# An antibody against a C_GCAxxG_C_C family protein, mutation by mutation

Let's begin with a phenylalanine. It sat in a helix of our target, a C_GCAxxG_C_C family protein from Desulfovibrionaceae, where both chains of the starting antibody Fv met it.

The target: MSCAQALATTYADLVGLREEQAKALASGFGLGMGRKQTCGALTVALMLSGLAGKGDACASLMDAFEKEMGSTQCAFFVDQFGYSRCRDLLRFVSRQLNERAFG

The starting antibody: VH: QVQLVQSGAEVKKPGSSVKVSCKSSGGTLRGYFVSWVRQAPGQGLDWMGGIIAVNGMTAYAQKFQGRVTISADIFSNTAYMELNSLTSEDTAVYFCARIGHNLDNPDSHVWGQGTTVTVSS VL: QSALTQPPAVSGTPGQRVTISCSGSDSDDGFSWVNWYQQFPGTAPKLLIYSDNKRPSVVPDRFSGSKSGTSASLAISGLQSEDEAEYYCAARDLRIDAKVFGGGTQLTVL

Predicted starting complex, target first:
Amino acid sequence: MSCAQALATTYADLVGLREEQAKALASGFGLGMGRKQTCGALTVALMLSGLAGKGDACASLMDAFEKEMGSTQCAFFVDQFGYSRCRDLLRFVSRQLNERAFG
Amino acid sequence: QVQLVQSGAEVKKPGSSVKVSCKSSGGTLRGYFVSWVRQAPGQGLDWMGGIIAVNGMTAYAQKFQGRVTISADIFSNTAYMELNSLTSEDTAVYFCARIGHNLDNPDSHVWGQGTTVTVSS
Amino acid sequence: QSALTQPPAVSGTPGQRVTISCSGSDSDDGFSWVNWYQQFPGTAPKLLIYSDNKRPSVVPDRFSGSKSGTSASLAISGLQSEDEAEYYCAARDLRIDAKVFGGGTQLTVL
């Protein structure tokens, strides 16, 4: 299960998704959507924000992620850290979701 | 234009430690990865590790794990690399580099001038 | 020494096209994308190519990169005397979770 899928399933109940739906929706966002672009965990966080009715906060979430983590791009993290920091990215994104969408 | 200015050359005895600084001017370290690379005389480049300056997230090459500590201070806009238990094999030029995500921009990949560390008895 | 293998030296004459190879392990899933660096004696390295084949805006378009399977290549067309330098490939070795450099290639312009 990818980092994107793990995040989606963690919040599935809060946004009215079944676990299978959450995994399916997030399945395309691993490894920066297969092209090492926007981080999949961040992309899923934006989707969850929209489902929680907070889609208008997406720019501020992107800004906070870039400010605290240095980039929104998967390539930046894979080049510098490989996959060893996935849990830290998930922890940061979960904190932002709790503050901005579910707090 | 961004410059990374490193601390001056050092001569050290075996068993001691060295701490090299890397100060950014003309641009912030916030949001950047600072990488440390060394080069022994006549040899190639050897990656040591690095840090995302704003949050302290580090990566270390396994051969230096336990001997190297990389840190950064956003307030002073300076990164540091400390290497302990020095031997003559640690004699090298130590470089820092500031690396951003938009590498098309030359300001997103800037190197310091290097710091020569000589370890001799 | 290095999991990325480069020839120790290549040479060419002005105006020619030269290539420098960079070979990884026999597994194509073991490395991130390849960067290339140029280094003149007594100076810091300079980024020449990133993400296998992309070029920073300040780098001339006569420098190009490519990657096929476990092998990458730096090509320099229209060779000039100021291209005489050491060239390094680099990638993250995902199996050992470390950034690695090739051994370097000295380019001589005759």
């Amino acid at each position: 299960m990818s980092c994107a899928q793990a995040l989606a399933t963690t919040y599935a109940d809060l946004v009215g998704l079944r676990e299978e739906q959450a995994k399916a929706l997030a399945s395309g966002f691993g490894l920066g959507m297969g092209r090492k672009q926007t981080c999949g965990a961040l992309t899923v966080a934006l989707m969850l924000s929209g489902l929680a009715g907070k889609g208008d906060a997406c720019a501020s979430l992107m800004d906070a992620f870039e400010k605290e983590m240095g980039s929104t791009q998967c390539a930046f993290f894979v080049d510098q850290f490989g996959y060893s920091r996935c849990r830290d990215l998930l922890r940061f994104v979960s904190r932002q979701l709790n503050e901005r969408a579910f707090g | 234009q961004v410059q990374l200015v490193q601390s001056g050359a050092e001569v050290k005895k075996p068993g001691s430690s060295v701490k090299v600084s890397c100060k950014s001017s003309g641009g912030t370290l916030r949001g950047y990865f600072v990488s440390w690379v060394r080069q022994a005389p006549g040899q190639g480049l050897d990656w040591m590790g690095g840090i995302i300056a704003v949050n302290g997230m580090t990566a270390y090459a396994q051969k230096f794990q336990g001997r190297v500590t990389i840190s950064a201070d956003i307030f002073s806009n300076t990164a540091y690399m400390e290497l302990n238990s020095l031997t003559s094999e640690d004699t090298a030029v130590y470089f820092c580099a500031r690396i951003g995500h938009n590498l098309d921009n030359p300001d997103s990949h800037v190197w310091g001038q290097g710091t020569t560390v000589t370890v001799s008895s | 020494q290095s999991a990325l293998t480069q020839p120790p030296a290549v040479s060419g004459t002005p105006g020619q096209r030269v290539t420098i190879s960079c070979s990884g392990s026999d597994s194509d899933d073991g490395f991130s994308w390849v960067n290339w660096y140029q280094q003149f004696p007594g100076t810091a390295p300079k980024l020449l190519i990133y993400s296998d084949n992309k070029r920073p805006s300040v780098v001339p378009d006569r420098f190009s990169g490519s990657k096929s399977g476990t092998s990458a290549s730096l090509a320099i067309s229209g060779l000039q005397s100021e291209d005489e330098a050491e060239y390094y490939c680099a990638a993250r070795d995902l199996r050992i979770d470390a950034k690695v450099f090739g051994g370097g290639t000295q380019l001589t312009v005759l």

Every structure and binding outcome here was predicted, and nothing was measured. Numbering runs sequentially along each chain.

## Trial 1

First came heavy G31L, heavy N55K and light K99Y. The asparagine, in CDR-H2, had hydrogen-bonded to target E68's backbone, while the glycine grazed target G70 and F76, and the lysine D79.

The variant was predicted to bind more loosely than the start. No reliable pose emerged to tell us why.

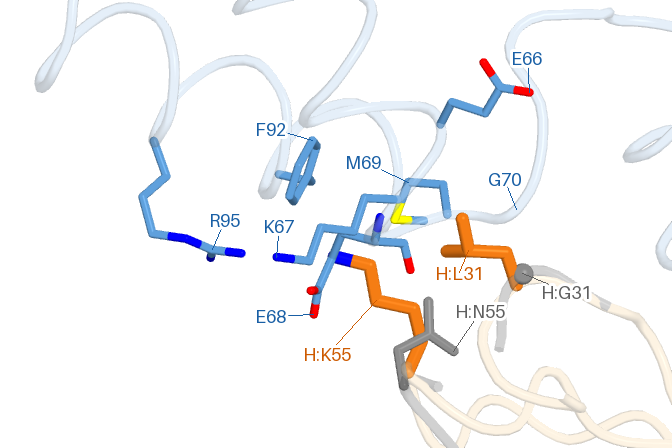
Heavy N55K and G31L overlaid on the earlier pose near target E68 and G70, with old side chains gray, new ones orange and the target blue. Only one of the repeated predictions is pictured each time, with dashes for its possible hydrogen bonds; the description keeps to bonds found in a majority of the models.

## Trial 2

Consider light R92L and D97E, in CDR-L3. The arginine had hydrogen-bonded to the target backbone at D79 and Q80 and leaned on F81; the aspartate had skimmed F81, G82 and S84.

This pair improved predicted binding and was kept. The leucine rested on target F81 and the glutamate on S84, while heavy I52 reached target F77 and heavy H101 bonded to target S71. Perhaps a nonpolar neighbor suited F81 better, though either mutation could have been responsible.

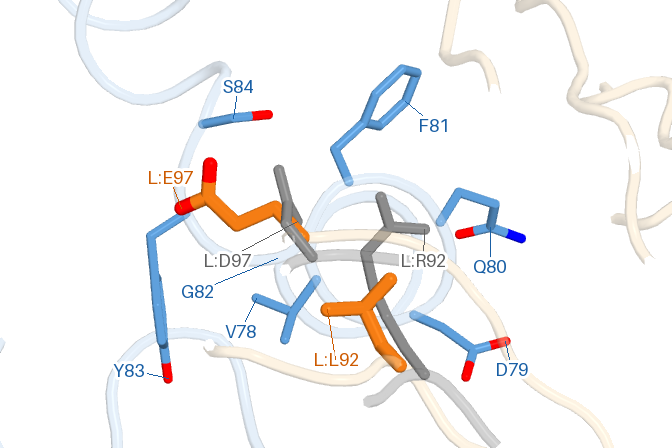
Light R92L and D97E beside target D79 through S84.

## Trial 3

Next were heavy H101D and light L94F. The CDR-H3 histidine had hydrogen-bonded to target S71 and touched Q73 and F76; the leucine had hardly reached G82 and Y83.

Against the best design so far, this variant was predicted to bind tighter, and both mutations stayed. The aspartate preserved the S71 bond, the phenylalanine covered target V78, G82 and Y83, and light E97 bonded to Y83's backbone. The ring plausibly filled spare room.

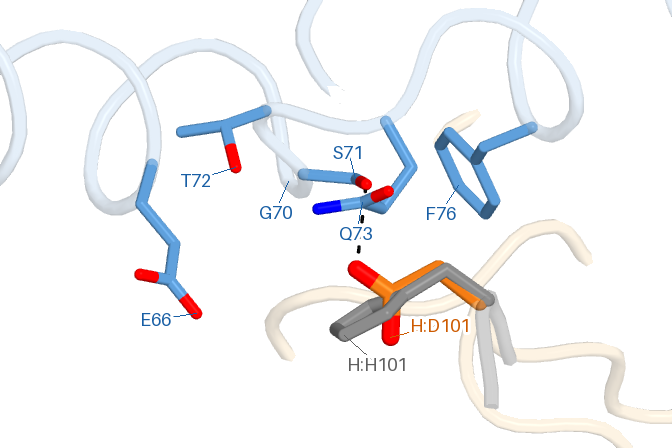
Heavy H101D beside target S71, Q73 and F76.

## Trial 4

What about heavy R30Y, heavy I52Q and light L92S? The arginine had sat near the similarly charged target K67, the CDR-H2 isoleucine against F76, F77 and F81, and the leucine along D79 through G82.

The result was a large predicted loss of binding. There was no trustworthy pose, but making two hydrophobic contacts polar was a likely cause.

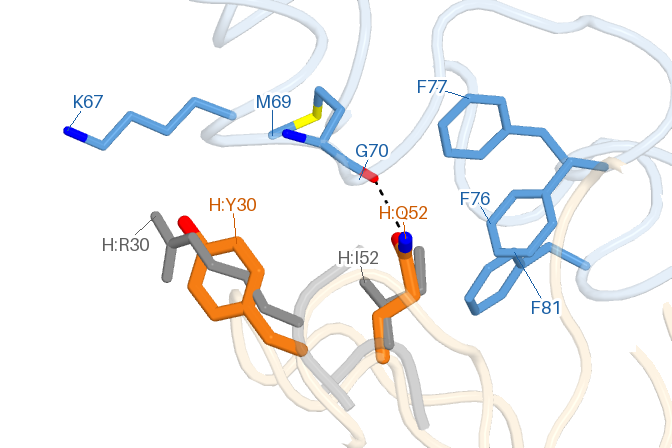
Heavy I52Q and R30Y with target K67, F76, F77 and F81.

## Trial 5

Then came heavy G31S, heavy T58S and light W33S. The glycine had brushed target G70 and F76, the threonine's backbone had bonded to R85, and the CDR-L1 tryptophan had covered K36, A75 and V78.

The modelled interaction was strengthened, and all three were carried forward. Heavy S31 met target G70, heavy S58 retained the backbone bond, and light S33 hydrogen-bonded to target K36. Light E97 and K99 lost bonds to the target backbone, but a polar partner for K36 may have helped compensate.

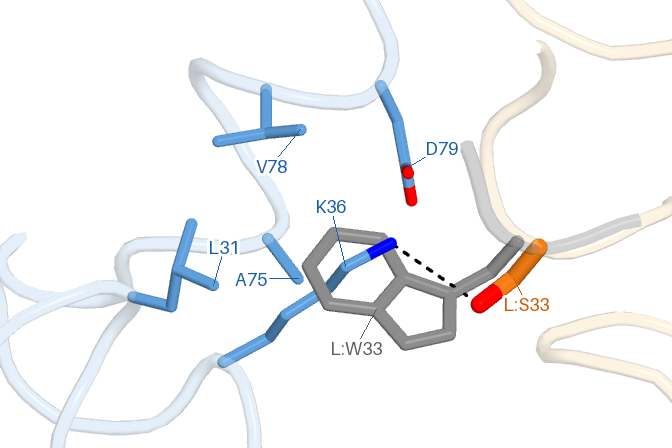
Light W33S near target K36, A75 and V78.

## Trial 6

Heavy I52W and light E97W introduced two tryptophans. The isoleucine had nestled among target F76, F77 and F81, and the glutamate against S84.

Binding was computed to be far looser than for the best design so far. No dependable pose appeared; tryptophan may have been too bulky among those rings.

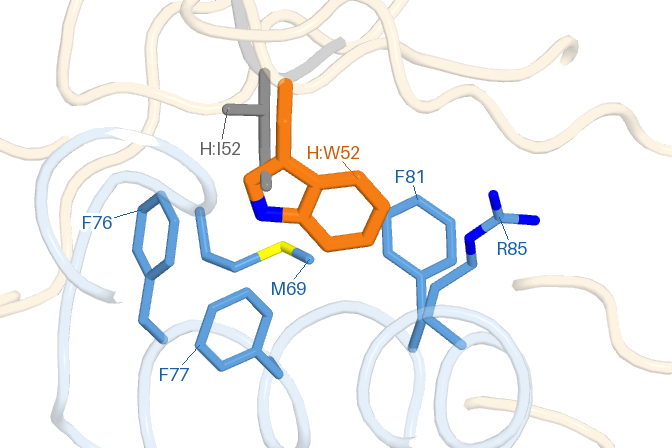
Heavy I52W among target F76, F77 and F81.

## Trial 7

Take heavy N55A with light L92S. The asparagine had bonded to target E68's backbone, and the leucine had lined D79 through G82.

These worsened predicted binding. The alanine touched target M69, and the serine bonded to D79's backbone, apparently too little to replace the old bond and packing.

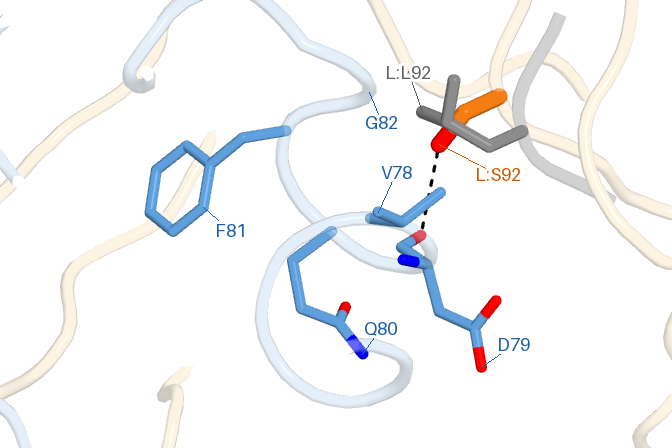
Light L92S beside target D79 through G82.

## Trial 8

Heavy A53P, light G30P and light F31H changed CDR-H2 and CDR-L1 residues that had no lasting contact with the target.

So, this variant versus the best design so far? It was predicted to bind tighter, and it took over. Light H31 lay against target L31 and K36, its backbone bonding to K36. Heavy N55 gained a hydrogen bond to target M69, as did light D29 and E97 to target Y83, although light L92 left target D79. Neither proline made steady contact, but they may have shaped their loops.

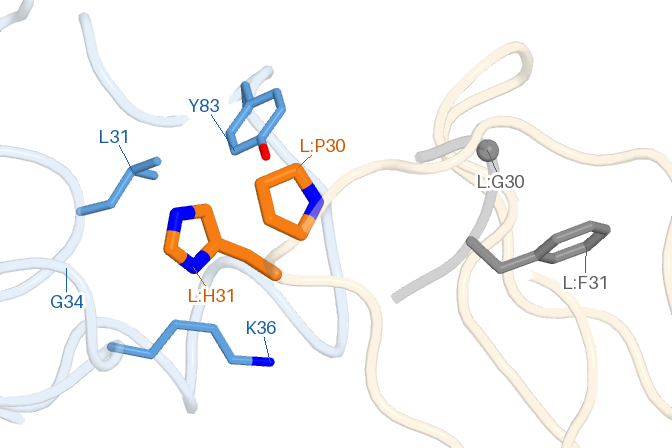
Light F31H and G30P near target L31, K36 and Y83, with the old binder overlaid on the new pose.

## Trial 9

Now to heavy A59F and light F94M. The alanine had touched target F81, and the phenylalanine V78, G82 and Y83.

Taking these on brought a steep loss of predicted binding. Heavy F59 reached target F81 and R85, but light M94 held only Y83, and heavy N55, heavy M57 and light L92 each lost a contact. Added bulk may have displaced neighbors while the missing ring left a gap.

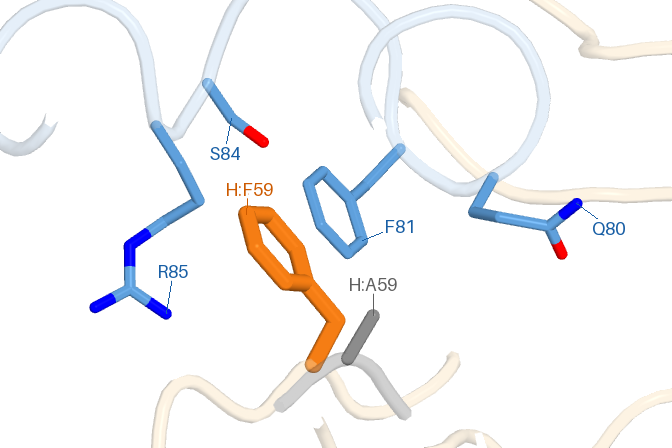
Heavy A59F beside target F81 and R85.

## Trial 10

Heavy N55T and light D29A replaced two hydrogen-bonding residues. The asparagine had engaged the target backbone at E68 and M69, and the aspartate Y83.

In this variant, the modelled interaction was weakened. The threonine merely touched M69, the alanine made no steady contact, and light H31 slipped off target L31. The missing bonds probably mattered.

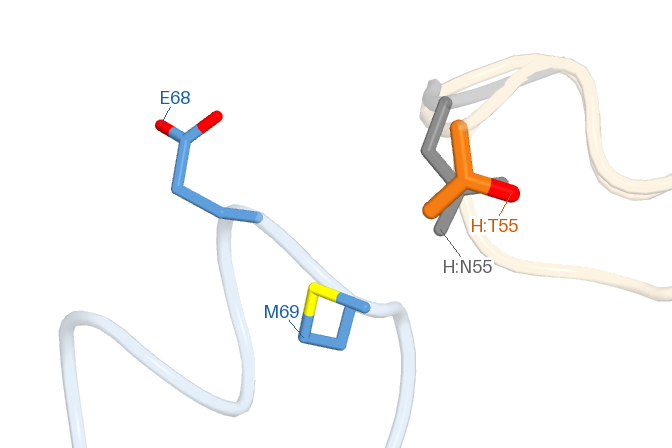
Heavy N55T beside target E68 and M69.

## Trial 11

Next came heavy S31E, heavy A59G and light D29Y. Their predecessors had contacted target G70, F81 and Y83, respectively.

The variant was expected to bind more loosely than the best design so far. The glutamate still met G70, but the glycine scarcely reached F81 and the tyrosine found no stable partner. Light H31 and E97 also lost contacts. A poorer hold around Y83 may again have contributed.

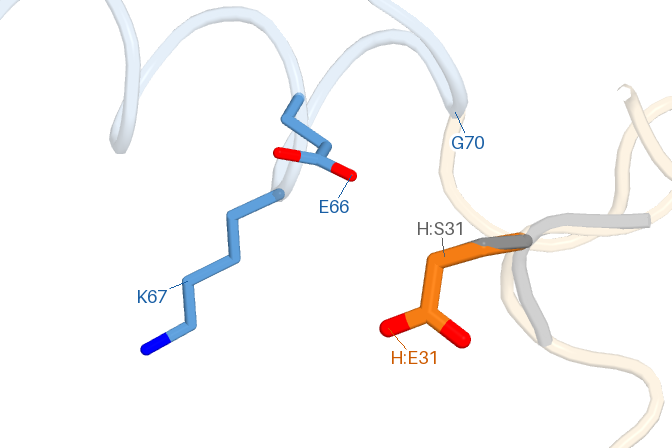
Heavy S31E near target E66, K67 and G70.

## Trial 12

Consider heavy R30Y, Y32W and I52R. The original arginine had bonded to target K67's backbone, the tyrosine had grazed F76, and the isoleucine had contacted F76, F77 and F81.

Together they sharply worsened predicted binding, leaving no credible pose. A charge among those phenylalanines was a plausible culprit.

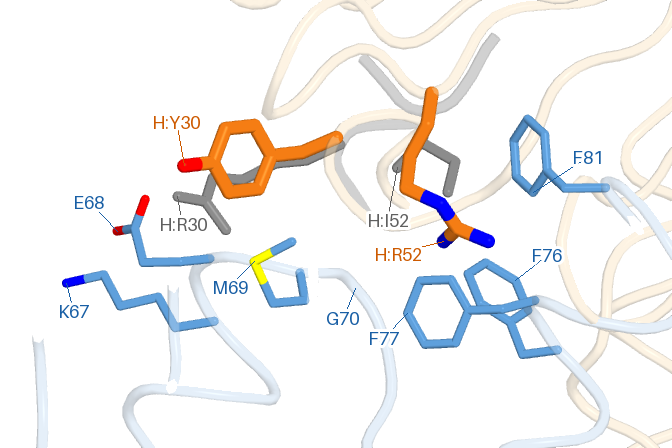
Heavy I52R and R30Y overlaid on the earlier pose near target K67, F76, F77 and F81.

## Trial 13

Heavy Y32I came with heavy D101S. The tyrosine had skimmed target F76; the aspartate had bonded to S71 and touched F76, close to negatively charged E66.

Compared with the best design so far, the variant was predicted to bind more weakly. The serine kept the S71 bond but lost F76, and heavy R30 and S31 lost their contacts. Removing the like charge apparently could not offset that.

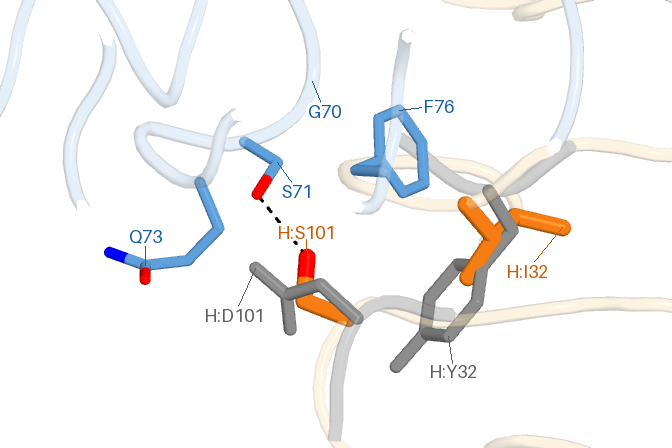
Heavy D101S and Y32I near target G70, S71 and F76.

## Trial 14

How about light H31R, S33A and L92D? The histidine had engaged target L31 and K36, the serine K36, and the leucine Q80, F81 and G82.

The result was a large loss of computed binding. The arginine kept the backbone bond to K36 and touched target Y83, but the serine's bond vanished, as did two bonds to Y83. Light K99 gained one to target D79. The new aspartate lay near that same acidic residue, probably trading packing for repulsion.

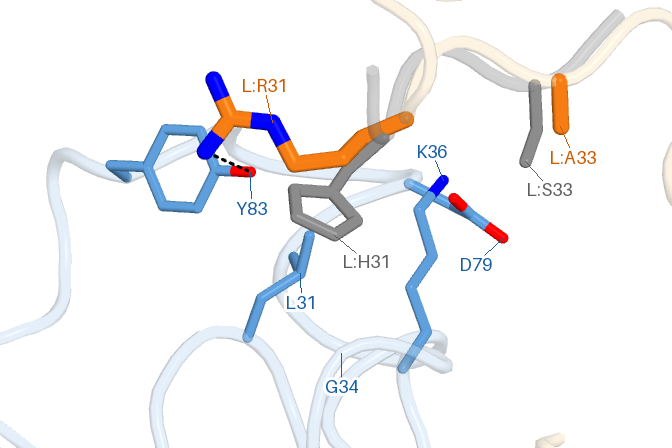
Light H31R and S33A near target L31, K36 and Y83.

## Trial 15

Then came heavy Y32W, heavy I99L and light L92Q. Both heavy residues had brushed target F76, the isoleucine also Q80, while the leucine had covered Q80 through G82.

The predicted interaction was greatly weakened. The tryptophan still only grazed F76, heavy L99 made no steady contact, and the glutamine met just target D79. Heavy I52 lost target F77, and heavy D101 its bond to target S71, suggesting disruption across the interface.

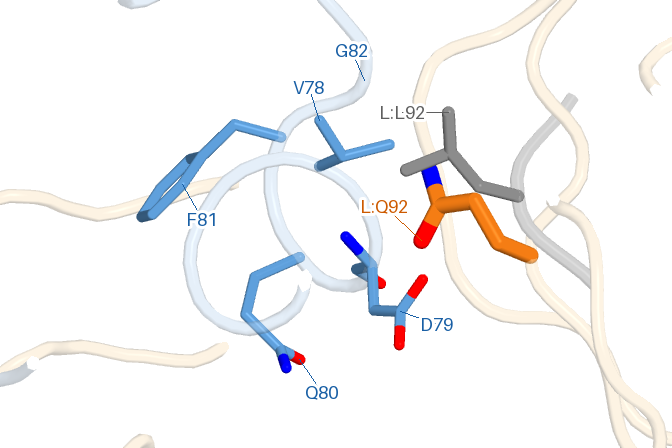
Light L92Q beside target D79 through G82.

## Trial 16

Heavy I52R and I99T arrived with light S33D. Heavy I52 had sat among target F76, F77 and F81, heavy I99 had grazed F76 and Q80, and the serine had bonded to K36.

Modelled binding was far looser than for the best design so far. Without a reliable pose the cause stayed uncertain, although every variant replacing heavy I52 had fared similarly.

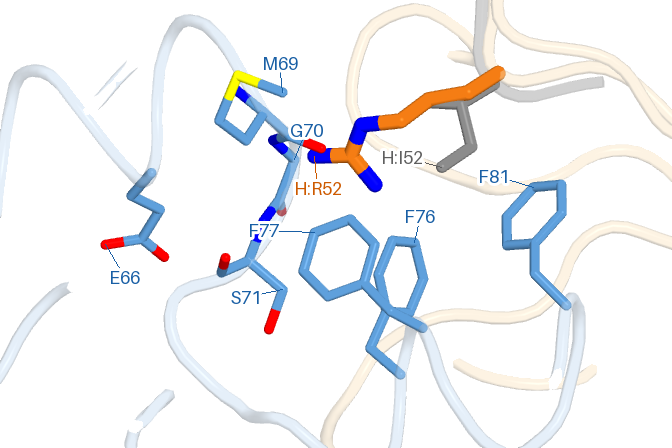
Heavy I52R overlaid on the earlier pose among target F76, F77 and F81.

## What the predictions favored

The overall best came from trial 8 and was predicted to bind far better than the start. It carried heavy G31S, A53P, T58S and H101D, with light G30P, F31H, W33S, R92L, L94F and D97E.

Its sequence: VH: QVQLVQSGAEVKKPGSSVKVSCKSSGGTLRSYFVSWVRQAPGQGLDWMGGIIPVNGMSAYAQKFQGRVTISADIFSNTAYMELNSLTSEDTAVYFCARIGDNLDNPDSHVWGQGTTVTVSS VL: QSALTQPPAVSGTPGQRVTISCSGSDSDDPHSSVNWYQQFPGTAPKLLIYSDNKRPSVVPDRFSGSKSGTSASLAISGLQSEDEAEYYCAALDFRIEAKVFGGGTQLTVL

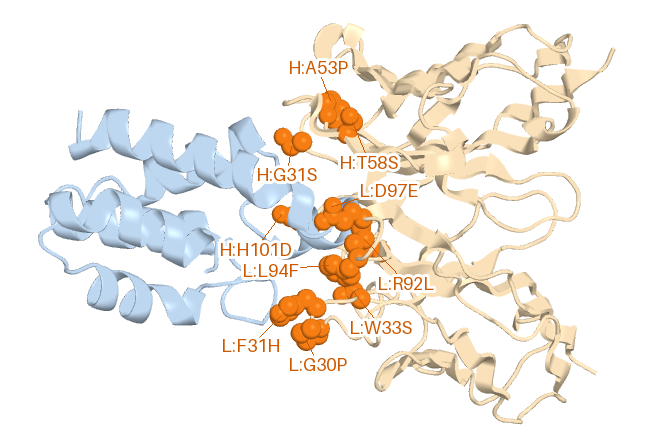
The final complex, with the target pale blue, the binder pale orange and mutated side chains as orange spheres.

So what did this target want? Mutations always came in groups, so individual roles remain inferences. At the center, the predictions favored medium-sized hydrophobic side chains: heavy I52 against target F76, F77 and F81, and light L92 against F81. Heavy F33, M57 and a small A59 surrounded that same ring, and aromatic light F94 covered target V78, G82 and Y83.

Around the rim, they favored polar partners: heavy N55 for the target backbone at E68 and M69, heavy D101 for target S71, light H31 and S33 for target K36, and light D29 and E97 for target Y83.

They disfavored variants with polar, charged or oversized residues at heavy 52, polar or charged ones at light 92, a ring at heavy 59, or replacements that gave up the hydrogen bonds of heavy N55 and light D29.